# Editing a minibinder against PhnG

The target was PhnG, a protein of the bacterial phosphonate C-P lyase system, and the starting design was a 72-residue minibinder.

Target sequence: MSEIKIEHLSVLARVPPAEIKAFVEELIPALEPIEVLVNRTGLAMLPMEEQVKGTTFYLGEVLLAEAHVRAAGSEGYAACLGRDLEQALAIALLDAAQRGQVETDAIIDFVHLHAANQQAEDEALLRAVAATRVELETFGTVVRELGDL

Starting design: HEAFRRLEKLRRNAKDGSDEDERRFSPIPVDFKGLTPDEAAEKAKELFRGHGAPFIFILAVIIELLEPLRSA

Modelled complex:
């Protein structure tokens, strides 16, 4: 149940922003009343726990746009990489609509349309990243050995 | 913009709205705590998948470079 919901948000975050905004724009009247609690950008920290002492340190920062709404008698949340506040808002509204069971068939159809293409892209990307990780580890070993000379 | 007037109105009326680049503790959709380096990389790919290979590549390199420190 909750994994299915997370998968839908992952699909929606990758839909071209203009496309998801156009889809949501026409749904807004059905989702009213709407209250936008949060719709802001910010830098998010990427934490990592150090294994030996359990100390937290940070890998870096990413720029996110986030939204938190009350709509469709429910609540919704989304975060997207970048600065597009309306993209995040649109996705948060769809999250609320699904939880509130409003426009569910339209949303499911929209998600399924985009998920098939993204699945093919995901497989290609994961293969490329995995190959890059292996090559970079090998490269790092070679560089260290040459530096010792 | 005219095409998304309802969204623009909602954005402008947000109770807590900002478009400034401030550091803040925002909810992250993925929790990295307690994950192995491989699990963290997979979650990072899922979070940033729509933003292109160069960003995911940089993040994967950062995680791979930090793994020896975790093992020590």
């Amino acid at each position: 149940m909750s994994e299915i919901k997370i998968e839908h948000l992952s699909v929606l975050a990758r839909v071209p922003p203009a496309e998801i905004k156009a889809f949501v724009e026409e749904l807004i009247p059905a989702l009213e009343p709407i209250e936008v609690l949060v719709n802001r950008t910010g830098l998010a920290m990427l934490p990592m726990e150090e294994q030996v002492k359990g100390t937290t340190f940070y890998l870096g920062e990413v720029l996110l746009a986030e939204a938190h709404v009350r709509a469709a008698g429910s609540e919704g949340y989304a975060a997207c990489l970048g600065r597009d506040l309306e993209q995040a808002l649109a996705i948060a509204l769809l999250d609320a609509a699904q939880r509130g069971q409003v426009e569910t068939d339209a949303i499911i159809d929209f998600v399924h349309l985009h998920a098939a293409n993204q699945q093919a892209e995901d497989e290609a990307l994961l293969r490329a990243v995995a190959a890059t990780r292996v090559e970079l580890e090998t490269f790092g070993t070679v560089v260290r050995e040459l530096g010792d000379l | 913009h005219e095409a998304f007037r309802r969204l623009e109105k909602l954005r402008r009326n947000a109770k807590d709205g900002s478009d400034e680049d401030e550091r803040r503790f925002s909810p992250i959709p993925v929790d990295f705590k307690g994950l192995t380096p491989d699990e963290a990389a997979e979650k990072a790919k899922e979070l940033f998948r729509g933003h292109g290979a160069p960003f995911i590549f940089i993040l994967a390199v950062i995680i791979e470079l930090l793994e020896p420190l975790r093992s020590a």

The binder's first helix laid L7 and L10 on a hydrophobic patch around target I28, flanked by salt bridges to target E26 and E86. A long binder loop then followed the target strand from V36 to L43, making backbone hydrogen bonds, while the third helix touched target L59 and L81.

All structures and binding outcomes here were computed, with no experimental measurement behind them. Each trial edited the best binder so far, called the template.

## 1. D16→Y + I56→R + V61→A

Loop residue D16 hydrogen-bonded to the target strand and formed a salt bridge with target R40; I56 and V61, in the third helix, had no stable contacts. The variant's predicted affinity increased, and it became the template.

The pose shifted. Y16 kept the backbone bonds without the salt bridge, R56 paired with target E3, A61 met target L81, and binder F48 reached target I6 and L9. This wider footprint probably helped, though no edit was isolated.

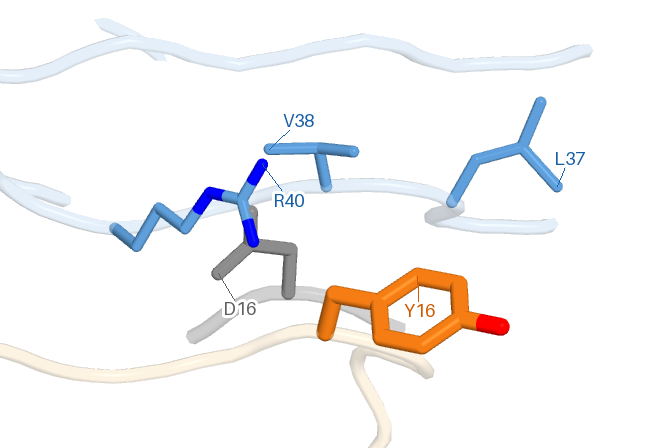
D16→Y beside target L37, V38 and R40, with the old side chain gray, the new one orange and target residues blue. Dashes in these pictures mark polar contacts in a single prediction; the description keeps to bonds found in a majority of the models.

## 2. E20→Y + F32→L

Loop residue E20 had no lasting contact, while F32 rested on target M48. The predicted consequence was preserved binding, and the template stayed. Y20 only grazed target R40, and L32 still met M48, suggesting that either hydrophobic side chain could serve.

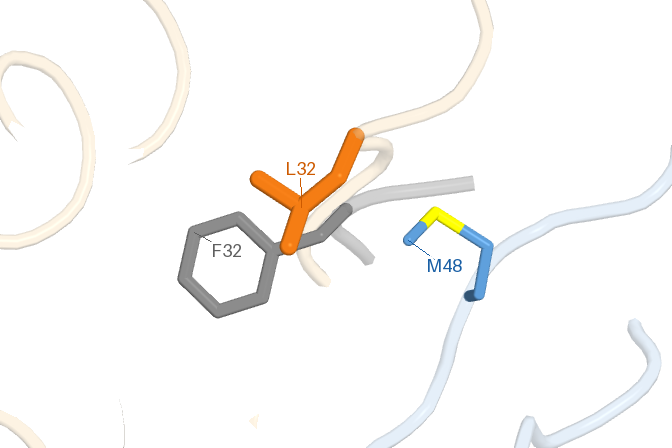
F32→L beside target M48, with the old binder laid onto the new pose.

## 3. A14→D + L69→N

Loop residue A14 sat against target V36; third-helix L69 had no steady partner. The modelled strength of binding shrank sharply, and the edits were dropped. No reliable pose emerged, but a carboxylate beside a nonpolar valine was a plausible cause.

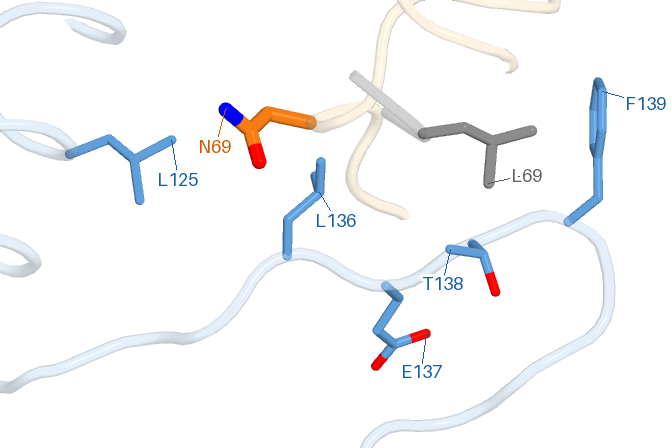
L69→N near target L125 and L136 through F139, overlaid on the earlier pose.

## 4. L10→F + K15→H + E64→Y

L10 nestled among target I28, I34 and V36, loop residue K15 paired with target E35, and third-helix E64 touched target R14. The combination was predicted to be strongly affinity-reducing and was discarded. The variant could not be placed confidently; crowding by phenylalanine or loss of the salt bridge may have contributed.

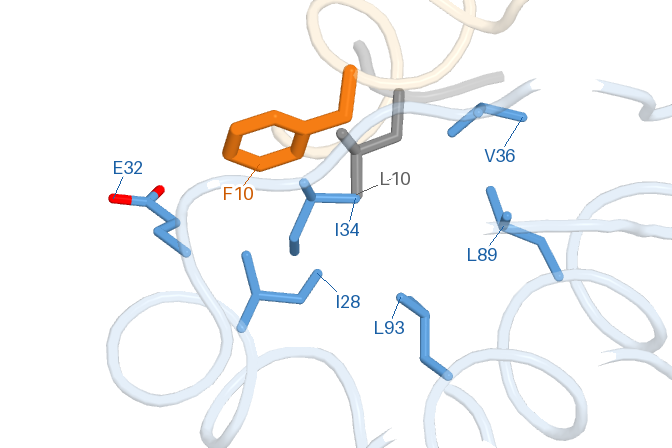
L10→F among target I28, I34, V36 and L89, overlaid on the earlier pose.

## 5. K33→R + F48→H

Loop residue K33 made a backbone hydrogen bond with target P47, and second-helix F48 covered target I6 and L9. Computed engagement was comparable to the template's, so neither edit was kept. R33 added target M48 and E49, while H48 lost L9, perhaps an even trade.

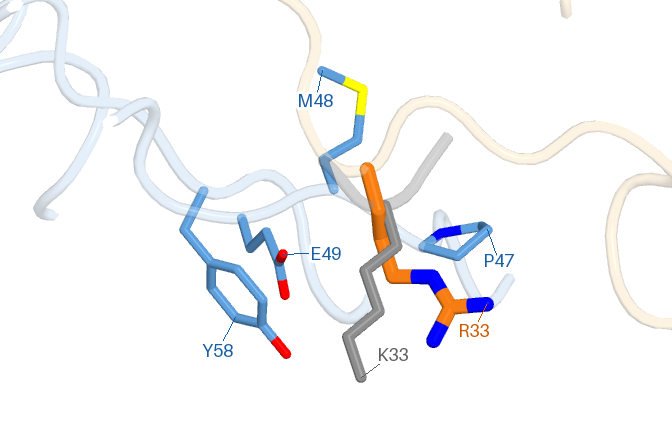
K33→R beside target P47, M48, E49 and Y58.

## 6. L69→E

L69 had no persistent contact. Predicted affinity was maintained, and the template stood. E69 merely brushed target L125. This tolerance of a polar residue pointed to A14→D as the likelier problem in trial 3.

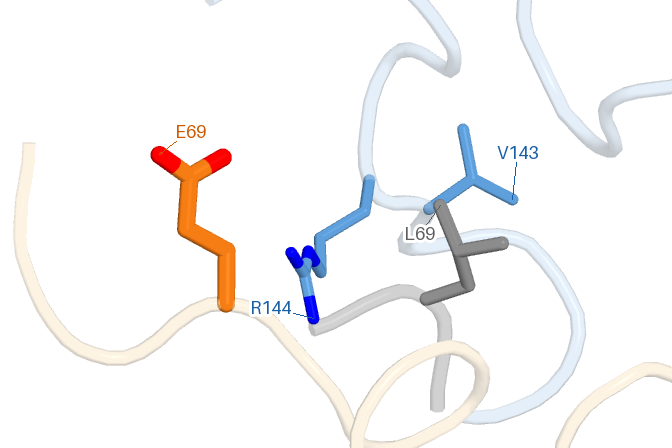
L69→E near target V143 and R144, with the old binder laid onto the new pose.

## 7. F4→L + E8→V

F4, just before the first helix, lay across target A18, K21, A22 and E25; E8 skimmed target E86. The expected consequence was weakened binding, and the pair was rejected. The pose was uncertain, but leucine may have covered that helical surface less well than an aromatic ring.

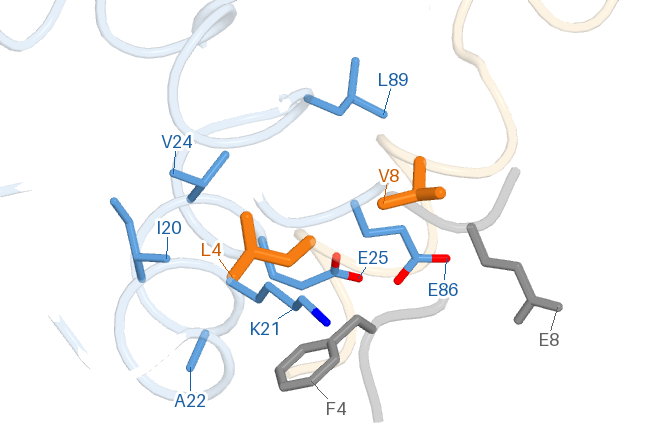
F4→L + E8→V near target K21, A22, E25 and E86, overlaid on the earlier pose.

## 8. Y16→E + F25→P + F57→A

Y16 touched target V38. Loop residue F25 covered target G42, L43, A44, L64 and E66, with a backbone bond to L43. Third-helix F57 met target L9, Y77, A78 and D95. Modelled binding strength persisted, leaving the template unchanged.

In a shifted pose, E16 paired with target R40, P25 lost steady contact, and A57 retained target Y77 and A78. Gains may have offset losses.

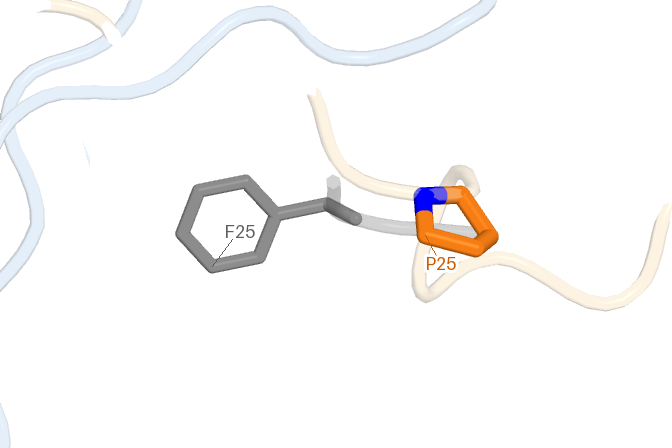
F25→P, with the old binder laid onto the new pose and no target residue close enough to draw.

## 9. F25→P + S26→I

F25 occupied the patch around target L43 and L64, while its neighbor S26 had no stable partner. The pair was predicted to be affinity-enhancing and entered the template.

I26 took over most of that patch, including the backbone bond to target L43, which P25 only grazed. Proline cannot donate a backbone hydrogen bond and isoleucine favors extended conformations, so together they probably settled the loop into a better register.

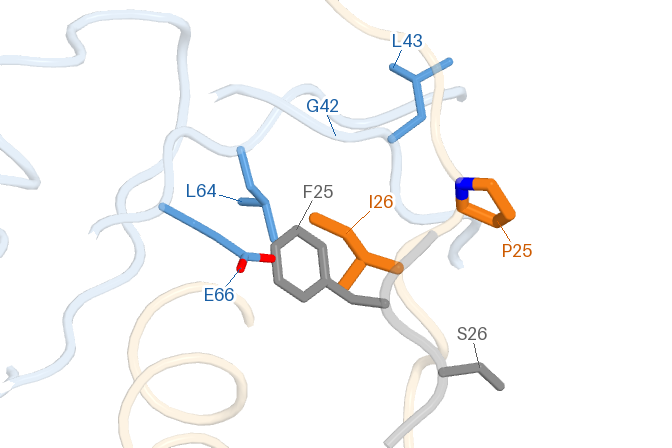
F25→P + S26→I beside target G42, L43, L64 and E66, with the old binder laid onto the new pose.

## 10. F57→A

Binder F57 still lay against target L9, Y77, A78 and D95. Computed engagement improved relative to the template, and the edit was kept.

A57 held target Y77 and A78, while binder I26, K45 and A53 gained target A44, I6 and Y77, respectively. Removing the ring probably let the helix seat more comfortably, a benefit the accompanying edits may have masked in trial 8.

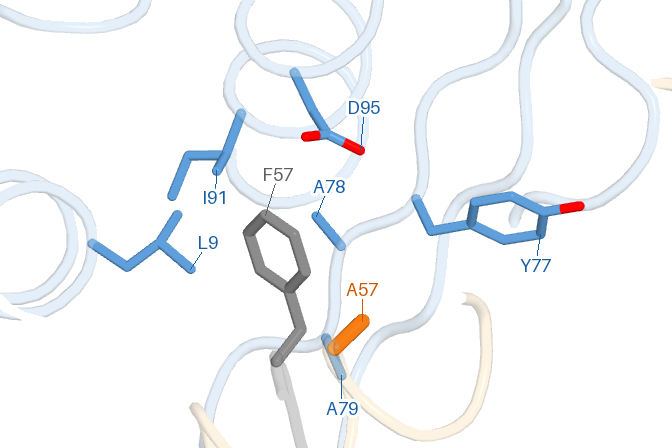
F57→A beside target L9, Y77, A78 and D95.

## 11. L10→Q + D21→W + A61→M

L10 filled the patch around target I28, loop residue D21 formed a salt bridge with target R83, and A61 touched target A79. Predicted affinity decreased greatly, and the edits were dropped. Without a dependable pose, the cause stayed open: a buried polar group, a lost charge pair or a crowded helix.

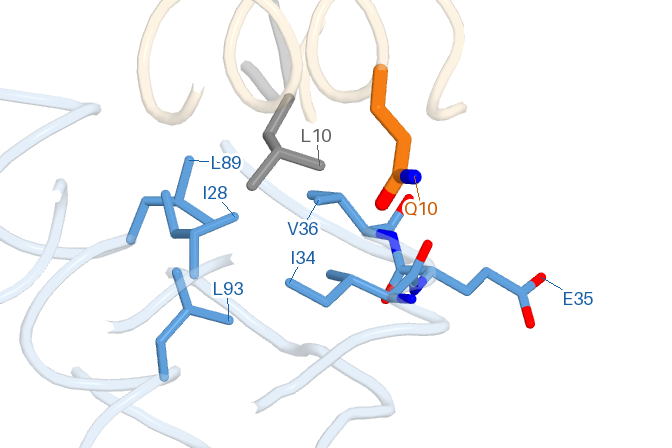
L10→Q among target I28, I34, V36 and L89, overlaid on the earlier pose.

## 12. L7→V + E64→L

L7 contacted target K21, I28, L89 and A90, and E64 hydrogen-bonded to target S10. The modelled consequence was weakened binding, so the template stayed.

V7 gained target I34 but lost K21, A90 and a backbone bond to E25, and binder F4 slipped off target A18 and A22. L64 touched target S10 without the hydrogen bond. Either edit could have explained the decline.

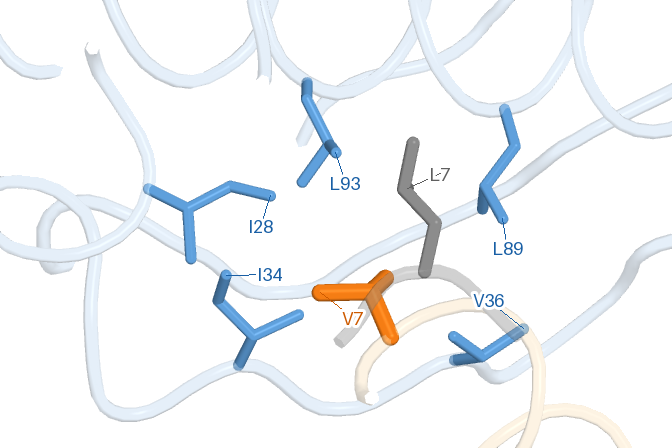
L7→V near target I28, I34 and L89, with the old binder laid onto the new pose.

## 13. L65→Y

Third-helix L65 leaned on target L59, V62 and L81. Predicted binding strength persisted, and the edit was not adopted. Y65 exchanged target L59 for L46, suggesting that this surface accepted a ring without rewarding it.

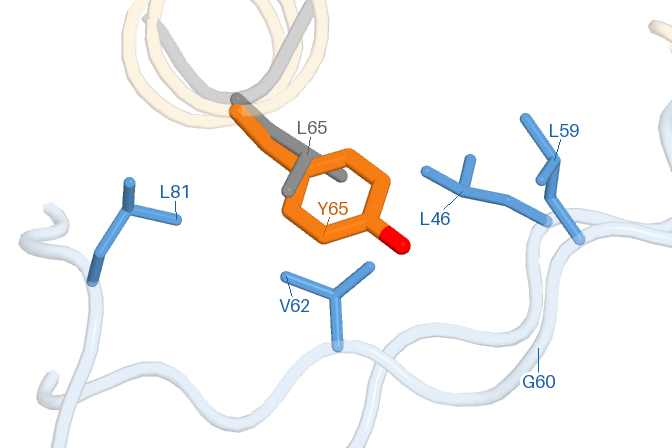
L65→Y among target L46, L59, V62 and L81.

## 14. R23→P + A53→G

Loop residue R23 touched target L43 and paired with target E61; A53, just before the third helix, met target Y77. The change was computed to be affinity-enhancing and was carried forward.

P23 gave up the salt bridge but lay against target T41, G42, L43 and L63, and binder R24 gained a backbone bond to target T41. G53 scarcely reached Y77. Proline may have stiffened the loop in its bound shape, though glycine's share was unresolved.

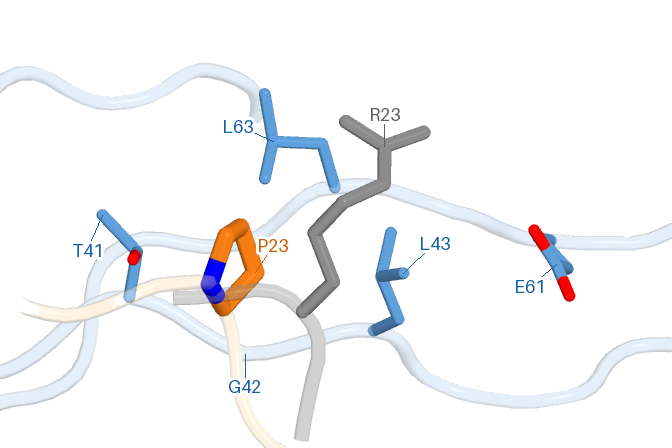
R23→P beside target T41, G42, L43, E61 and L63.

## 15. G53→A + R56→M + I58→M

G53 grazed target Y77, R56 bonded to target E3 and the I4 backbone, and third-helix I58 rested on target L64. Predicted engagement fell far below the template's, and the edits were discarded.

The pose moved, neither methionine held a contact, and binder F48 left target I6 and L9. Earlier templates had carried A53, so losing the polar anchor and the isoleucine packing seemed likelier causes.

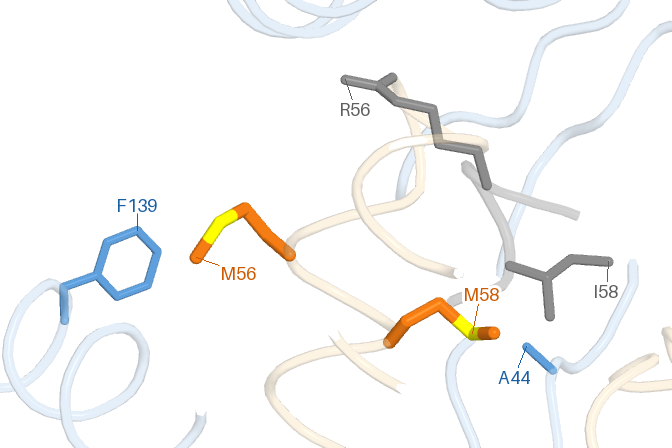
R56→M + I58→M near target A44 and F139, with the old binder laid onto the new pose.

## 16. R24→V + A60→H

R24 made backbone bonds to target T41 and L43 but sat near the like-charged target R40; third-helix A60 brushed target I6 and L9. Predicted affinity was maintained, and the template stood.

V24 kept the bonds without the charge, and H60 hydrogen-bonded to target S10, while binder L7 lost target A90. The contacts did not clearly explain the absence of a gain.

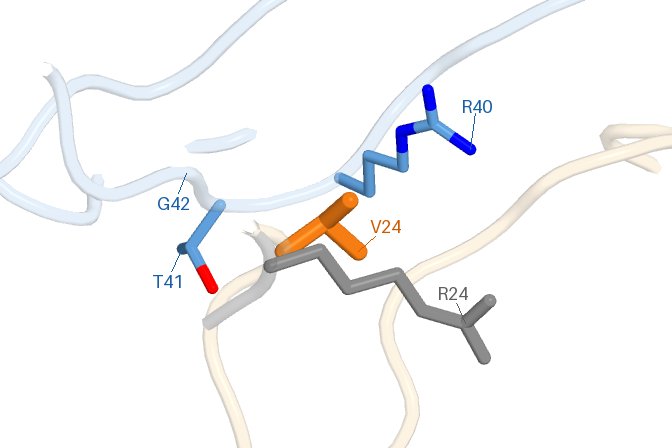
R24→V beside target R40, T41 and G42.

## The final design and what the target wanted

The best design came from trial 14 and was predicted to bind far better than the start. It carried D16→Y + R23→P + F25→P + S26→I + A53→G + I56→R + F57→A + V61→A.

Final design: HEAFRRLEKLRRNAKYGSDEDEPRPIPIPVDFKGLTPDEAAEKAKELFRGHGGPFRAILAAIIELLEPLRSA

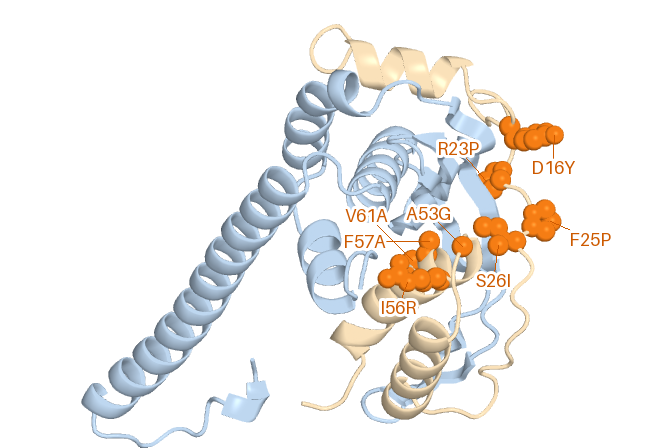
The whole final complex, with the target pale blue, the binder pale orange and side chains differing from the start as orange spheres.

The predictions favored three linked regions. At the binder's N terminus, they favored aromatic F4, leucines at 7 and 10 and a small nonpolar A14, covering the target from A18 to V36. In the loop, they favored backbone pairing through binder positions 15, 16, 24 and 26, with P23 and I26 packed around target L43; the side chains at 16 and 24 appeared more forgiving. On the third helix, they favored alanines at 57 and 61 facing target Y77 through A79, hydrophobic residues at 58 and 65, and polar anchors from R56 to target E3 and from E64 to target S10.

Designs predicted to bind worse had smaller side chains at binder 4 or 7, an aromatic or polar residue at 10, a charge at 14, bulk at 61, or a missing polar anchor. Those warnings all came from combined edits; F57→A was the only predicted gain traced to a single edit.